Student: A phenylalanine on one strand of the target meets both CDR1 and CDR2 of the nanobody I'm studying. The target is a DUF1905 domain-containing protein from Agreia bicolorata, possibly just one domain of it.

Target: MKPVIFDAQLYSLPSTNAWVFVSLPLDASDEIRERTSVPRPGFGSVYVTATIGSTTWTTSIFPESGGGPYVLPVKKTVRSAEGIAVGDTATVTVEIDLSRY

Starting nanobody: QVQLQESGGGLVQAGGSLRLSCAASGRVSDIEIMGWYRQAPGKERELVATINPLGRTKYADSVRGRFTIARDNAKNTVYLQMNSLNPEDTAVYYCNAKQHPGGKLYEESYWGQGTQVTVSS

In silico complex, binder last:
Amino acid sequence: MKPVIFDAQLYSLPSTNAWVFVSLPLDASDEIRERTSVPRPGFGSVYVTATIGSTTWTTSIFPESGGGPYVLPVKKTVRSAEGIAVGDTATVTVEIDLSRY
Amino acid sequence: QVQLQESGGGLVQAGGSLRLSCAASGRVSDIEIMGWYRQAPGKERELVATINPLGRTKYADSVRGRFTIARDNAKNTVYLQMNSLNPEDTAVYYCNAKQHPGGKLYEESYWGQGTQVTVSS
Repeated sequence: MKPVIFDAQLYSLPSTNAWVFVSLPLDASDEIRERTSVPRPGFGSVYVTATIGSTTWTTSIFPESGGGPYVLPVKKTVRSAEGIAVGDTATVTVEIDLSRY
Repeated sequence: QVQLQESGGGLVQAGGSLRLSCAASGRVSDIEIMGWYRQAPGKERELVATINPLGRTKYADSVRGRFTIARDNAKNTVYLQMNSLNPEDTAVYYCNAKQHPGGKLYEESYWGQGTQVTVSS
């Protein structure tokens, strides 16, 4: 699958204090959902390699209920390295190794 | 390396409530899923509740509506609020944390020592 490159605003959720997220585009999320539809245990997460600025890390993206956008947690170590916070917009690259699915 | 410390167990009468806590330490930045399992005497360990980074939860049918899992990410702590307890809830309750595998095939799973919950009639 081609890398997904998008701009997204960092946000937090009241129920998950201290966690910070970006949402993937819906069209990319629909493609990811279709191409990773193999049944598996858990919450339906997908393993990705993410890049913001000069920082690249491996993590998971998580589906919303009802077929909405996937959500990428942006760890504190990444936010500190890139000097970004809730409310900022970042350019995000997400790469998926589909051979896992 | 993740260490988990449970607390909050004890003896309670049927209909009562308890709140369990589990604090994580060590390499906590890669923890994605936290949860609670339980094991009653003579039974296999069973899932009670899990929570993901978005706050989405899963519950065993036997506890749905009575138990609430919550997560304080700033403290790397997960809680289990147990209401309307009945004797069937008597078990050792174990905290679990699942860490993103990095380059490994499967998530790594870490367990606490367990905390006893006893519900008397």

Tutor: That is the target's F62, counting sequentially along each chain rather than by an antibody scheme. Mutations are always in the binder, and the residues they touch are the target's. Structures and outcomes alike are computed predictions, with nothing measured. Each candidate is compared with the working design, the best so far.

Student: In CDR2, P53 rests against the target's W19 and F62. What does P53A do?

Tutor: It is expected to reduce affinity sharply, and no reliable pose emerges. Proline probably both fills the space between those aromatic rings and holds the loop in shape.

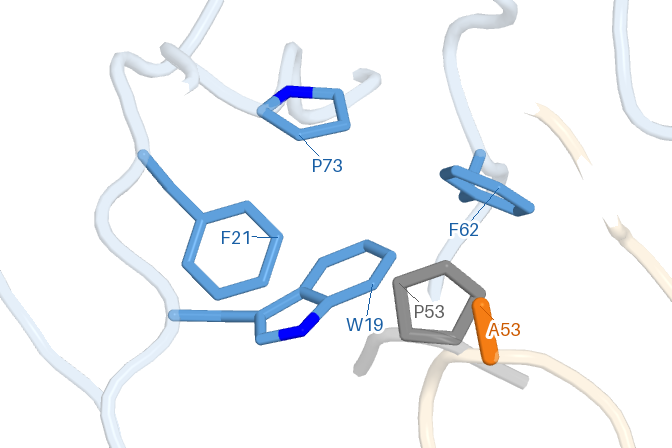
P53A near target W19, F21 and F62, with the old side chain gray, the new one orange and target residues blue. Dashes in these pictures mark polar contacts in a single prediction; some don't hold up in repeat predictions, and the text doesn't count them.

Student: And P53R, putting a long side chain against the same rings?

Tutor: That underperforms badly in silico, again without a convincing placement. With both a smaller and a larger residue faring poorly, proline's compact, rigid ring seems to be what fits.

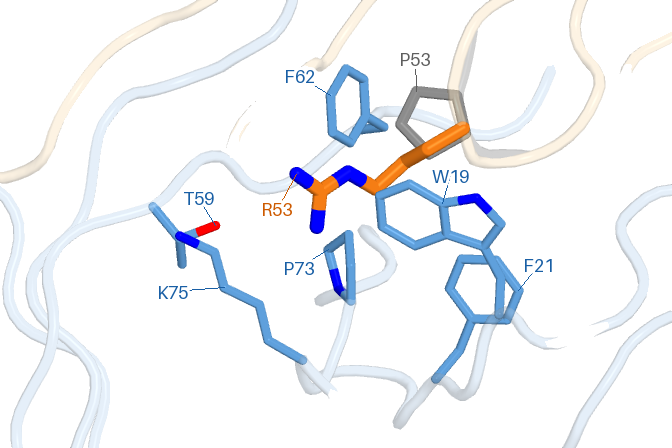
P53R laid onto the earlier design's pose, near target W19, F21, F62 and K75.

Student: E32 in CDR1 hydrogen-bonds to the target's S60 and lies against F62. What about E32G?

Tutor: Expect a large reduction in affinity. The binding mode becomes uncertain, presumably because glycine has no side chain for either contact and also loosens the loop.

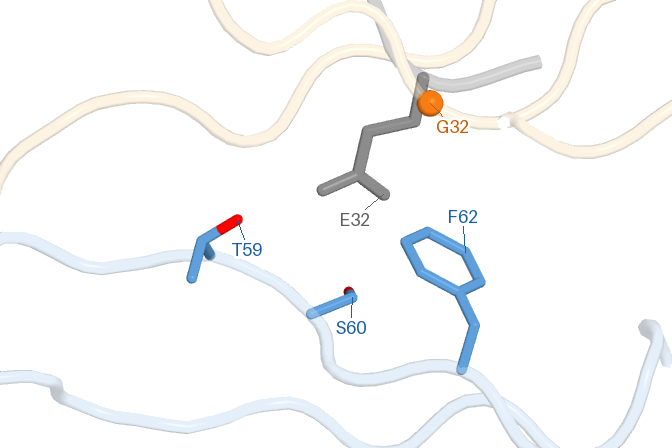
E32G with target T59, S60 and F62.

Student: L54 in CDR2 sits among the target's F21, F62 and V71. How does L54W fare?

Tutor: It underperforms by a wide margin in silico, with no trustworthy complex. Tryptophan suits a greasy patch chemically, but is probably too bulky for this one.

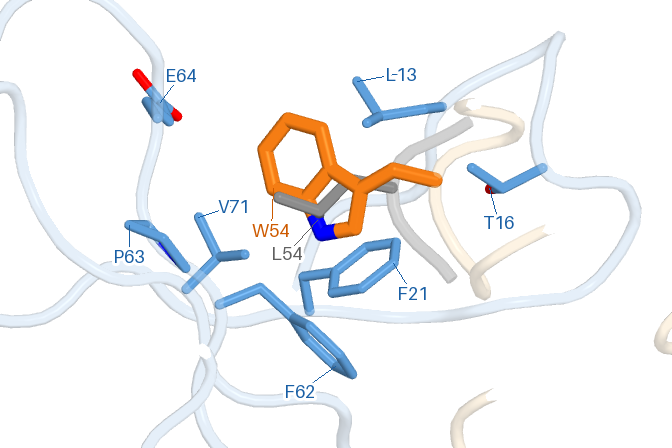
L54W among target L13, F21, F62 and V71.

Student: K58 in CDR2 touches the target's F43 and hydrogen-bonds to the backbone of G42. What happens with K58H?

Tutor: The mutation is expected to reduce affinity. Histidine still meets F43 but loses the hydrogen bond, perhaps because it lacks lysine's reach.

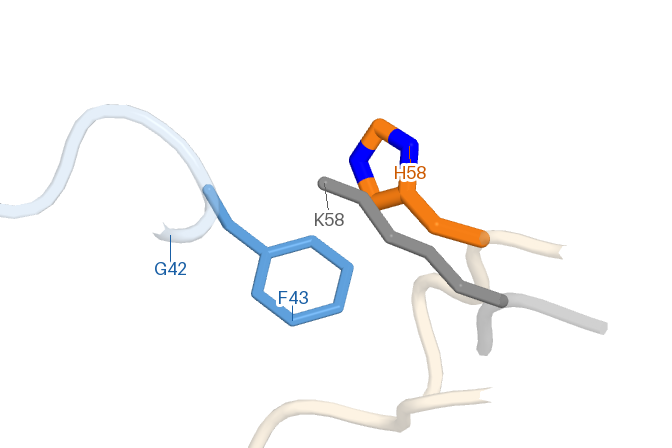
K58H beside target G42 and F43.

Student: Over in CDR3, G102 only grazes the target's T58. What about G102D?

Tutor: This candidate outperforms in silico and becomes the working design. The aspartate itself just brushes T58 and K75. However, the backbones of binder P101 and K104 now hydrogen-bond to T58, and P53 gains F21 while L54 leaves F62. The benefit may come from a resettled loop, possibly helped by a negative charge near the target's K75.

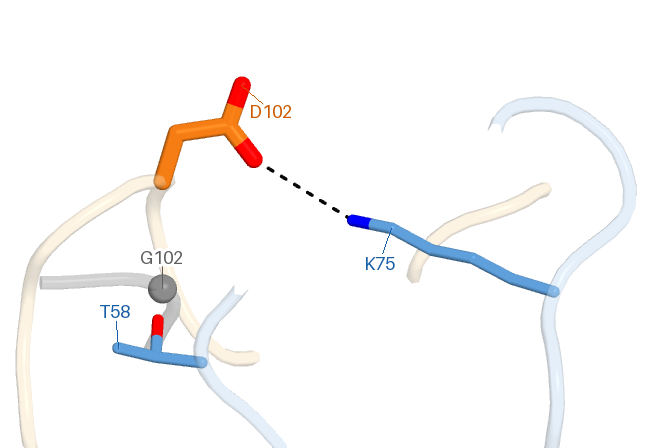
G102D near target T58 and K75, with the old binder laid onto the new pose.

Student: K104 now has that backbone bond to the target's T58. Does K104R change anything?

Tutor: Yes, it is expected to reduce affinity despite keeping the charge. Arginine hardly reaches T58, binder H100 loses its bond to S60, and L105 comes off Y47 and V48. The whole loop appears to shift.

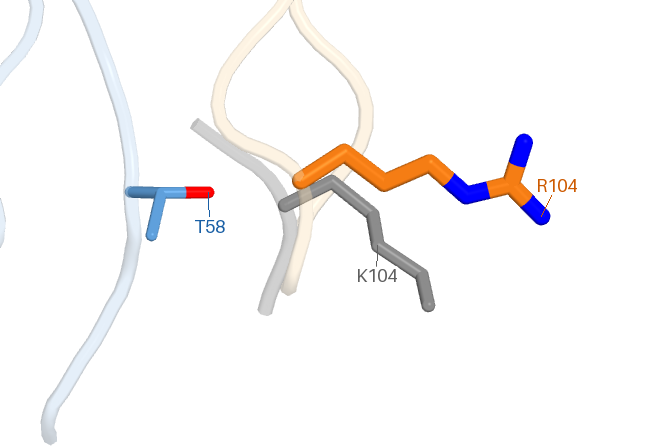
K104R next to target T58.

Student: E107, also in CDR3, leans on the target's Y47. What if we reverse its charge with E107R?

Tutor: That is expected to enhance affinity, so we carry it forward. Arginine keeps Y47 and adds hydrogen bonds to S45 and S60. Binder I33 picks up G42, though K58's bond to G42 and P101's to T58 disappear. A long hydrogen-bond donor probably reaches serines that glutamate leaves unused.

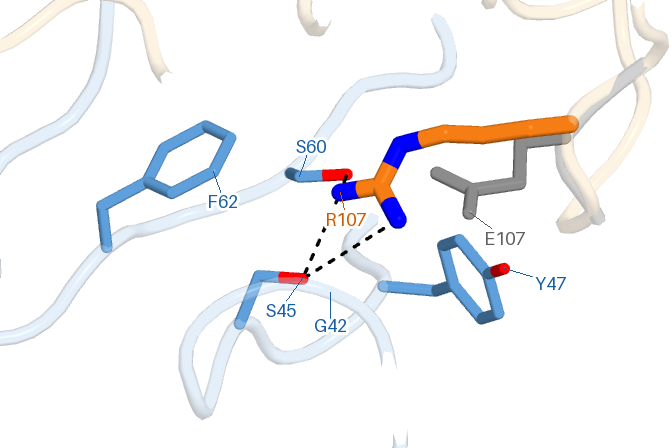
E107R with target S45, Y47 and S60.

Student: From that arginine, with its hold on the target's S45, Y47 and S60, where does R107Y take us?

Tutor: It performs about equally in silico, and arginine stays. Tyrosine lies against Y47 and bonds to S60 but not S45, while binder E32 trades its S60 bond and F62 contact for packing on T59. Reaching S60 from position 107 may matter more than carrying a positive charge.

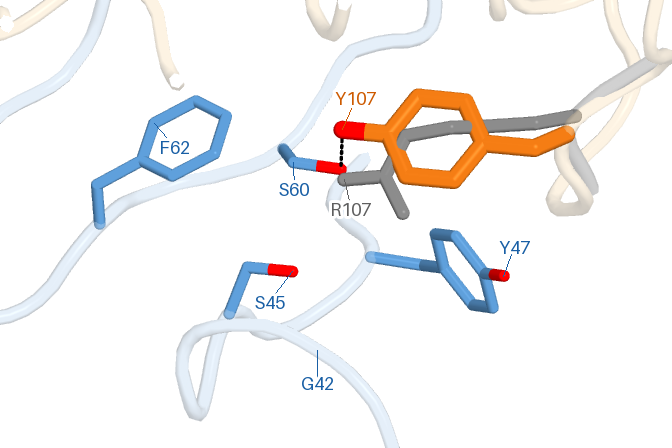
R107Y with target S45, Y47 and S60.

Student: P101 in CDR3 now makes only glancing contact with the target's T58. What about P101F?

Tutor: Affinity is expected to fall steeply. Phenylalanine finds no stable partner, and binder E32 loses hydrogen bonds to T59 and the S60 backbone, although some contacts form elsewhere. The proline likely matters for loop shape, which a contact list easily hides.

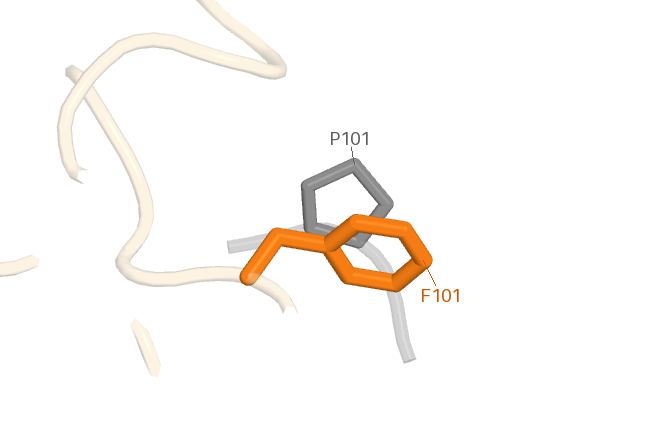
P101F with the old binder laid onto the new pose and no target residue close enough to draw.

Student: G55 in CDR2 skims the target's T16. How does G55E compare?

Tutor: Expected affinity is essentially unchanged, so we keep glycine. Glutamate settles against S15 and T16, but the backbone of binder N73 loses its bond to N17. The gain and loss may cancel.

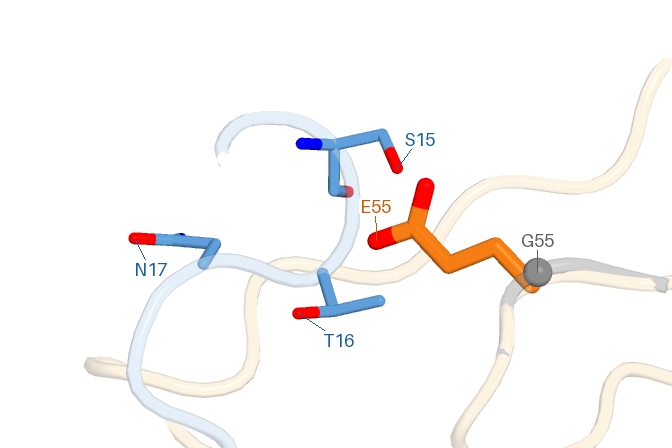
G55E beside target S15, T16 and N17.

Student: L105 in CDR3 nestles against the target's Y47, V48 and T58, and its backbone bonds to the target's R100. What does L105W do?

Tutor: It underperforms in silico. Tryptophan touches all those residues, but the backbone bond goes, and binder P53 loses F21. The larger ring may displace the loop, despite a new bond from binder D102 to T58.

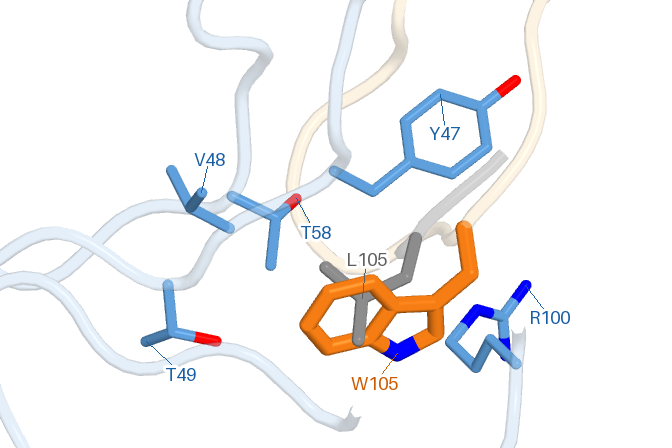
L105W among target Y47, V48, T58 and R100.

Student: N52 in CDR2 lies against the target's F43 and F62. What about N52V?

Tutor: A large reduction in affinity is expected. Valine touches the same rings, and the changes elsewhere are modest, so the contacts don't explain it. Asparagine may support the CDR2 turn in a way that branched valine cannot.

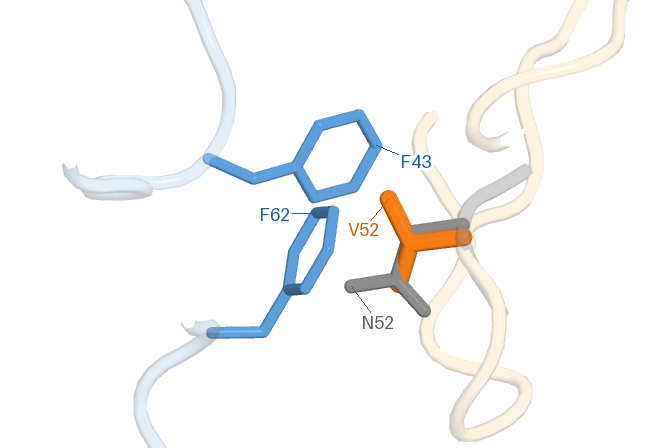
N52V with target F43 and F62.

Student: Back to L105, on the target's Y47, V48 and T58. What about something smaller, L105V?

Tutor: It too underperforms in silico. Valine touches Y47 and target R100, but loses V48, T58 and the backbone bond. It seems too short, and binder Y106 moving onto Y47 and R100 doesn't make up the difference.

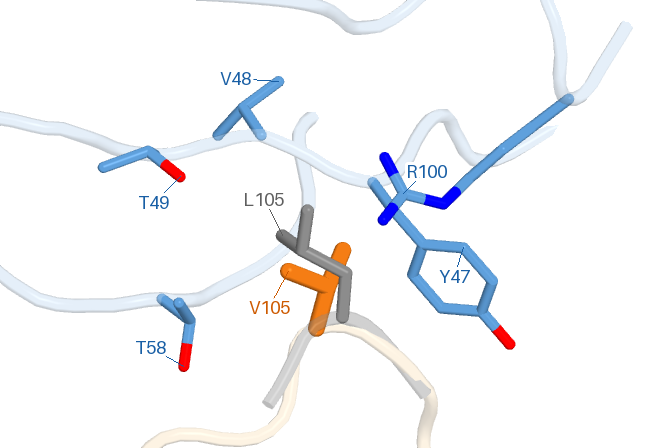
L105V among target Y47, V48, T58 and R100.

Student: R107 bonds to the target's S45 and S60 while resting on Y47. How does R107Q do?

Tutor: Glutamine is expected to reduce affinity. It retains Y47 but bonds to neither serine. That fits the pattern: arginine and tyrosine reach S60, whereas the shorter glutamate and glutamine apparently cannot.

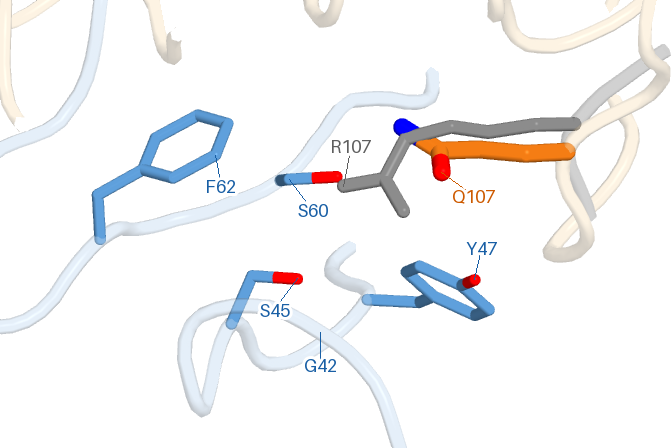
R107Q with target S45, Y47 and S60.

Student: S29 in CDR1 sits at the fringe, lightly touching the target's K75 and T77. What happens with S29D?

Tutor: It outperforms in silico and joins the working design. Aspartate presses against K75 and K76, and hydrogen-bonds to T77 and the backbones of K76 and T77. Those last residues begin a helical turn, where exposed backbone NH groups welcome a carboxylate. It probably acts as a cap, with the nearby lysines favoring its charge.

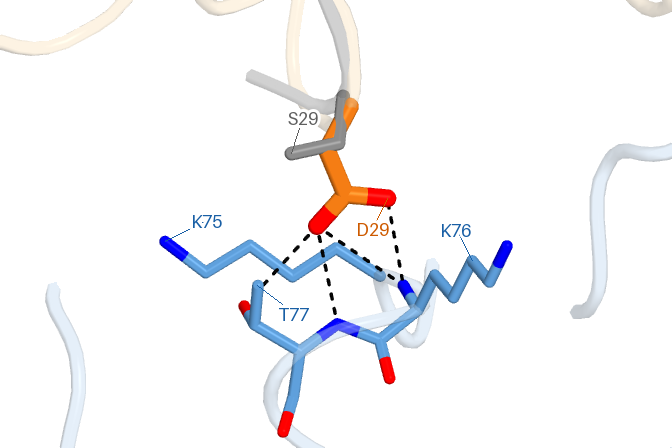
S29D with target K75, K76 and T77.

Student: E32 now bonds to the target's T59 and to S60, including its backbone, and still touches F62. What about E32Q?

Tutor: In silico it underperforms heavily. Glutamine keeps T59, F62 and the S60 backbone, but loses the side-chain bond to S60. Binder H100 also loses its S60 bond, and D30 its packing on K75. Taken with E32G, this suggests the carboxylate itself organizes the network, since an amide of similar size is no substitute.

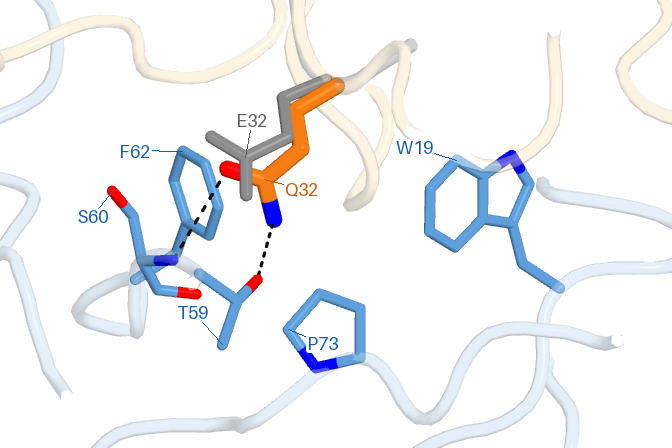
E32Q with target T59, S60 and F62.

Student: L105 packs against Y47, V48 and T58, with the target's R100 alongside. What does L105E give?

Tutor: It is expected to reduce affinity greatly. Glutamate keeps the backbone bond and forms a salt bridge with R100, but abandons Y47, V48 and T58 and comes close to the target's negative D97. The salt bridge apparently cannot repay the lost packing and the repulsion.

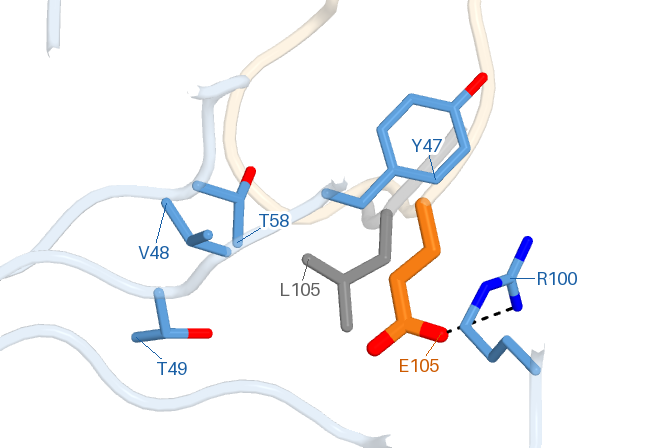
L105E among target Y47, V48, T58 and R100.

Student: And L105I, placing leucine's isomer on that same patch?

Tutor: Isoleucine underperforms in silico. It touches Y47, V48, T58 and target R100, yet loses the backbone bond to R100, and binder G103 loses its own to T58. Among the residues tried, only leucine combines the packing with that R100 bond, so its exact shape probably counts.

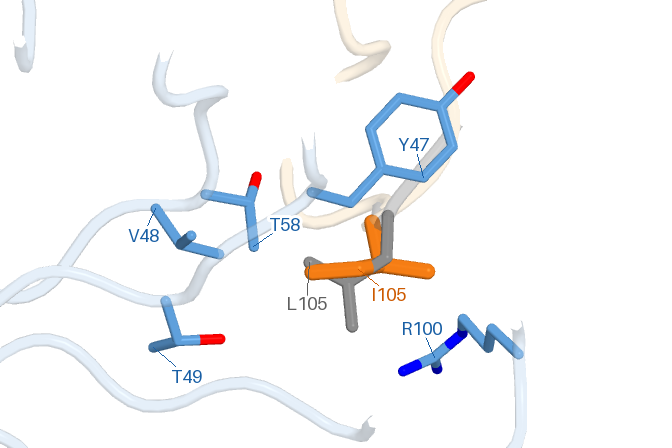
L105I among target Y47, V48, T58 and R100.

Student: Which design comes out best overall?

Tutor: The one carrying S29D, G102D and E107R. It far outperforms the start in silico and has a confidently predicted interface, though whether it really binds is unknown.

Final nanobody: QVQLQESGGGLVQAGGSLRLSCAASGRVDDIEIMGWYRQAPGKERELVATINPLGRTKYADSVRGRFTIARDNAKNTVYLQMNSLNPEDTAVYYCNAKQHPDGKLYRESYWGQGTQVTVSS

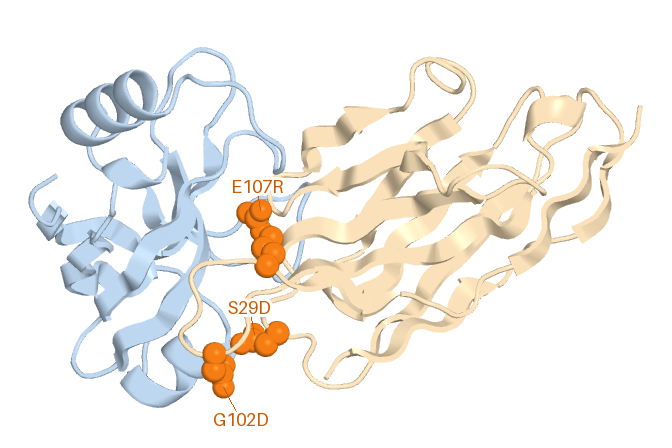
The whole final complex, with the target pale blue, the binder pale orange and side chains that differ from the start as orange spheres.

Student: So what does this target want from a binder?

Tutor: The predictions favor a close fit to its aromatic surface of W19, F21, F43 and F62. In CDR2, that means asparagine at 52, proline at 53 and leucine at 54, with lysine at 58 beside F43. Binder I33, T50 and R56 also cover F43, and framework N73 holds W19, though none of those is varied here.

At the target's T59 and S60, they favor glutamate at binder position 32, accompanied by H100, and a long hydrogen-bond donor at 107, either arginine or tyrosine. Around the target's K75 to T77, they favor acidic residues: aspartate at 29, next to D30 and its salt bridge with K75. In CDR3, they prefer leucine at 105 against Y47 and V48, with P101, D102 and K104 probably setting the loop along T58.

They argue against replacing the prolines at 53 and 101, adding bulk at 54, removing the charge at 32, or exchanging the packing at 105 for a salt bridge. Even a conservative mutation deserves caution here, because it can cost hydrogen bonds well beyond its own position.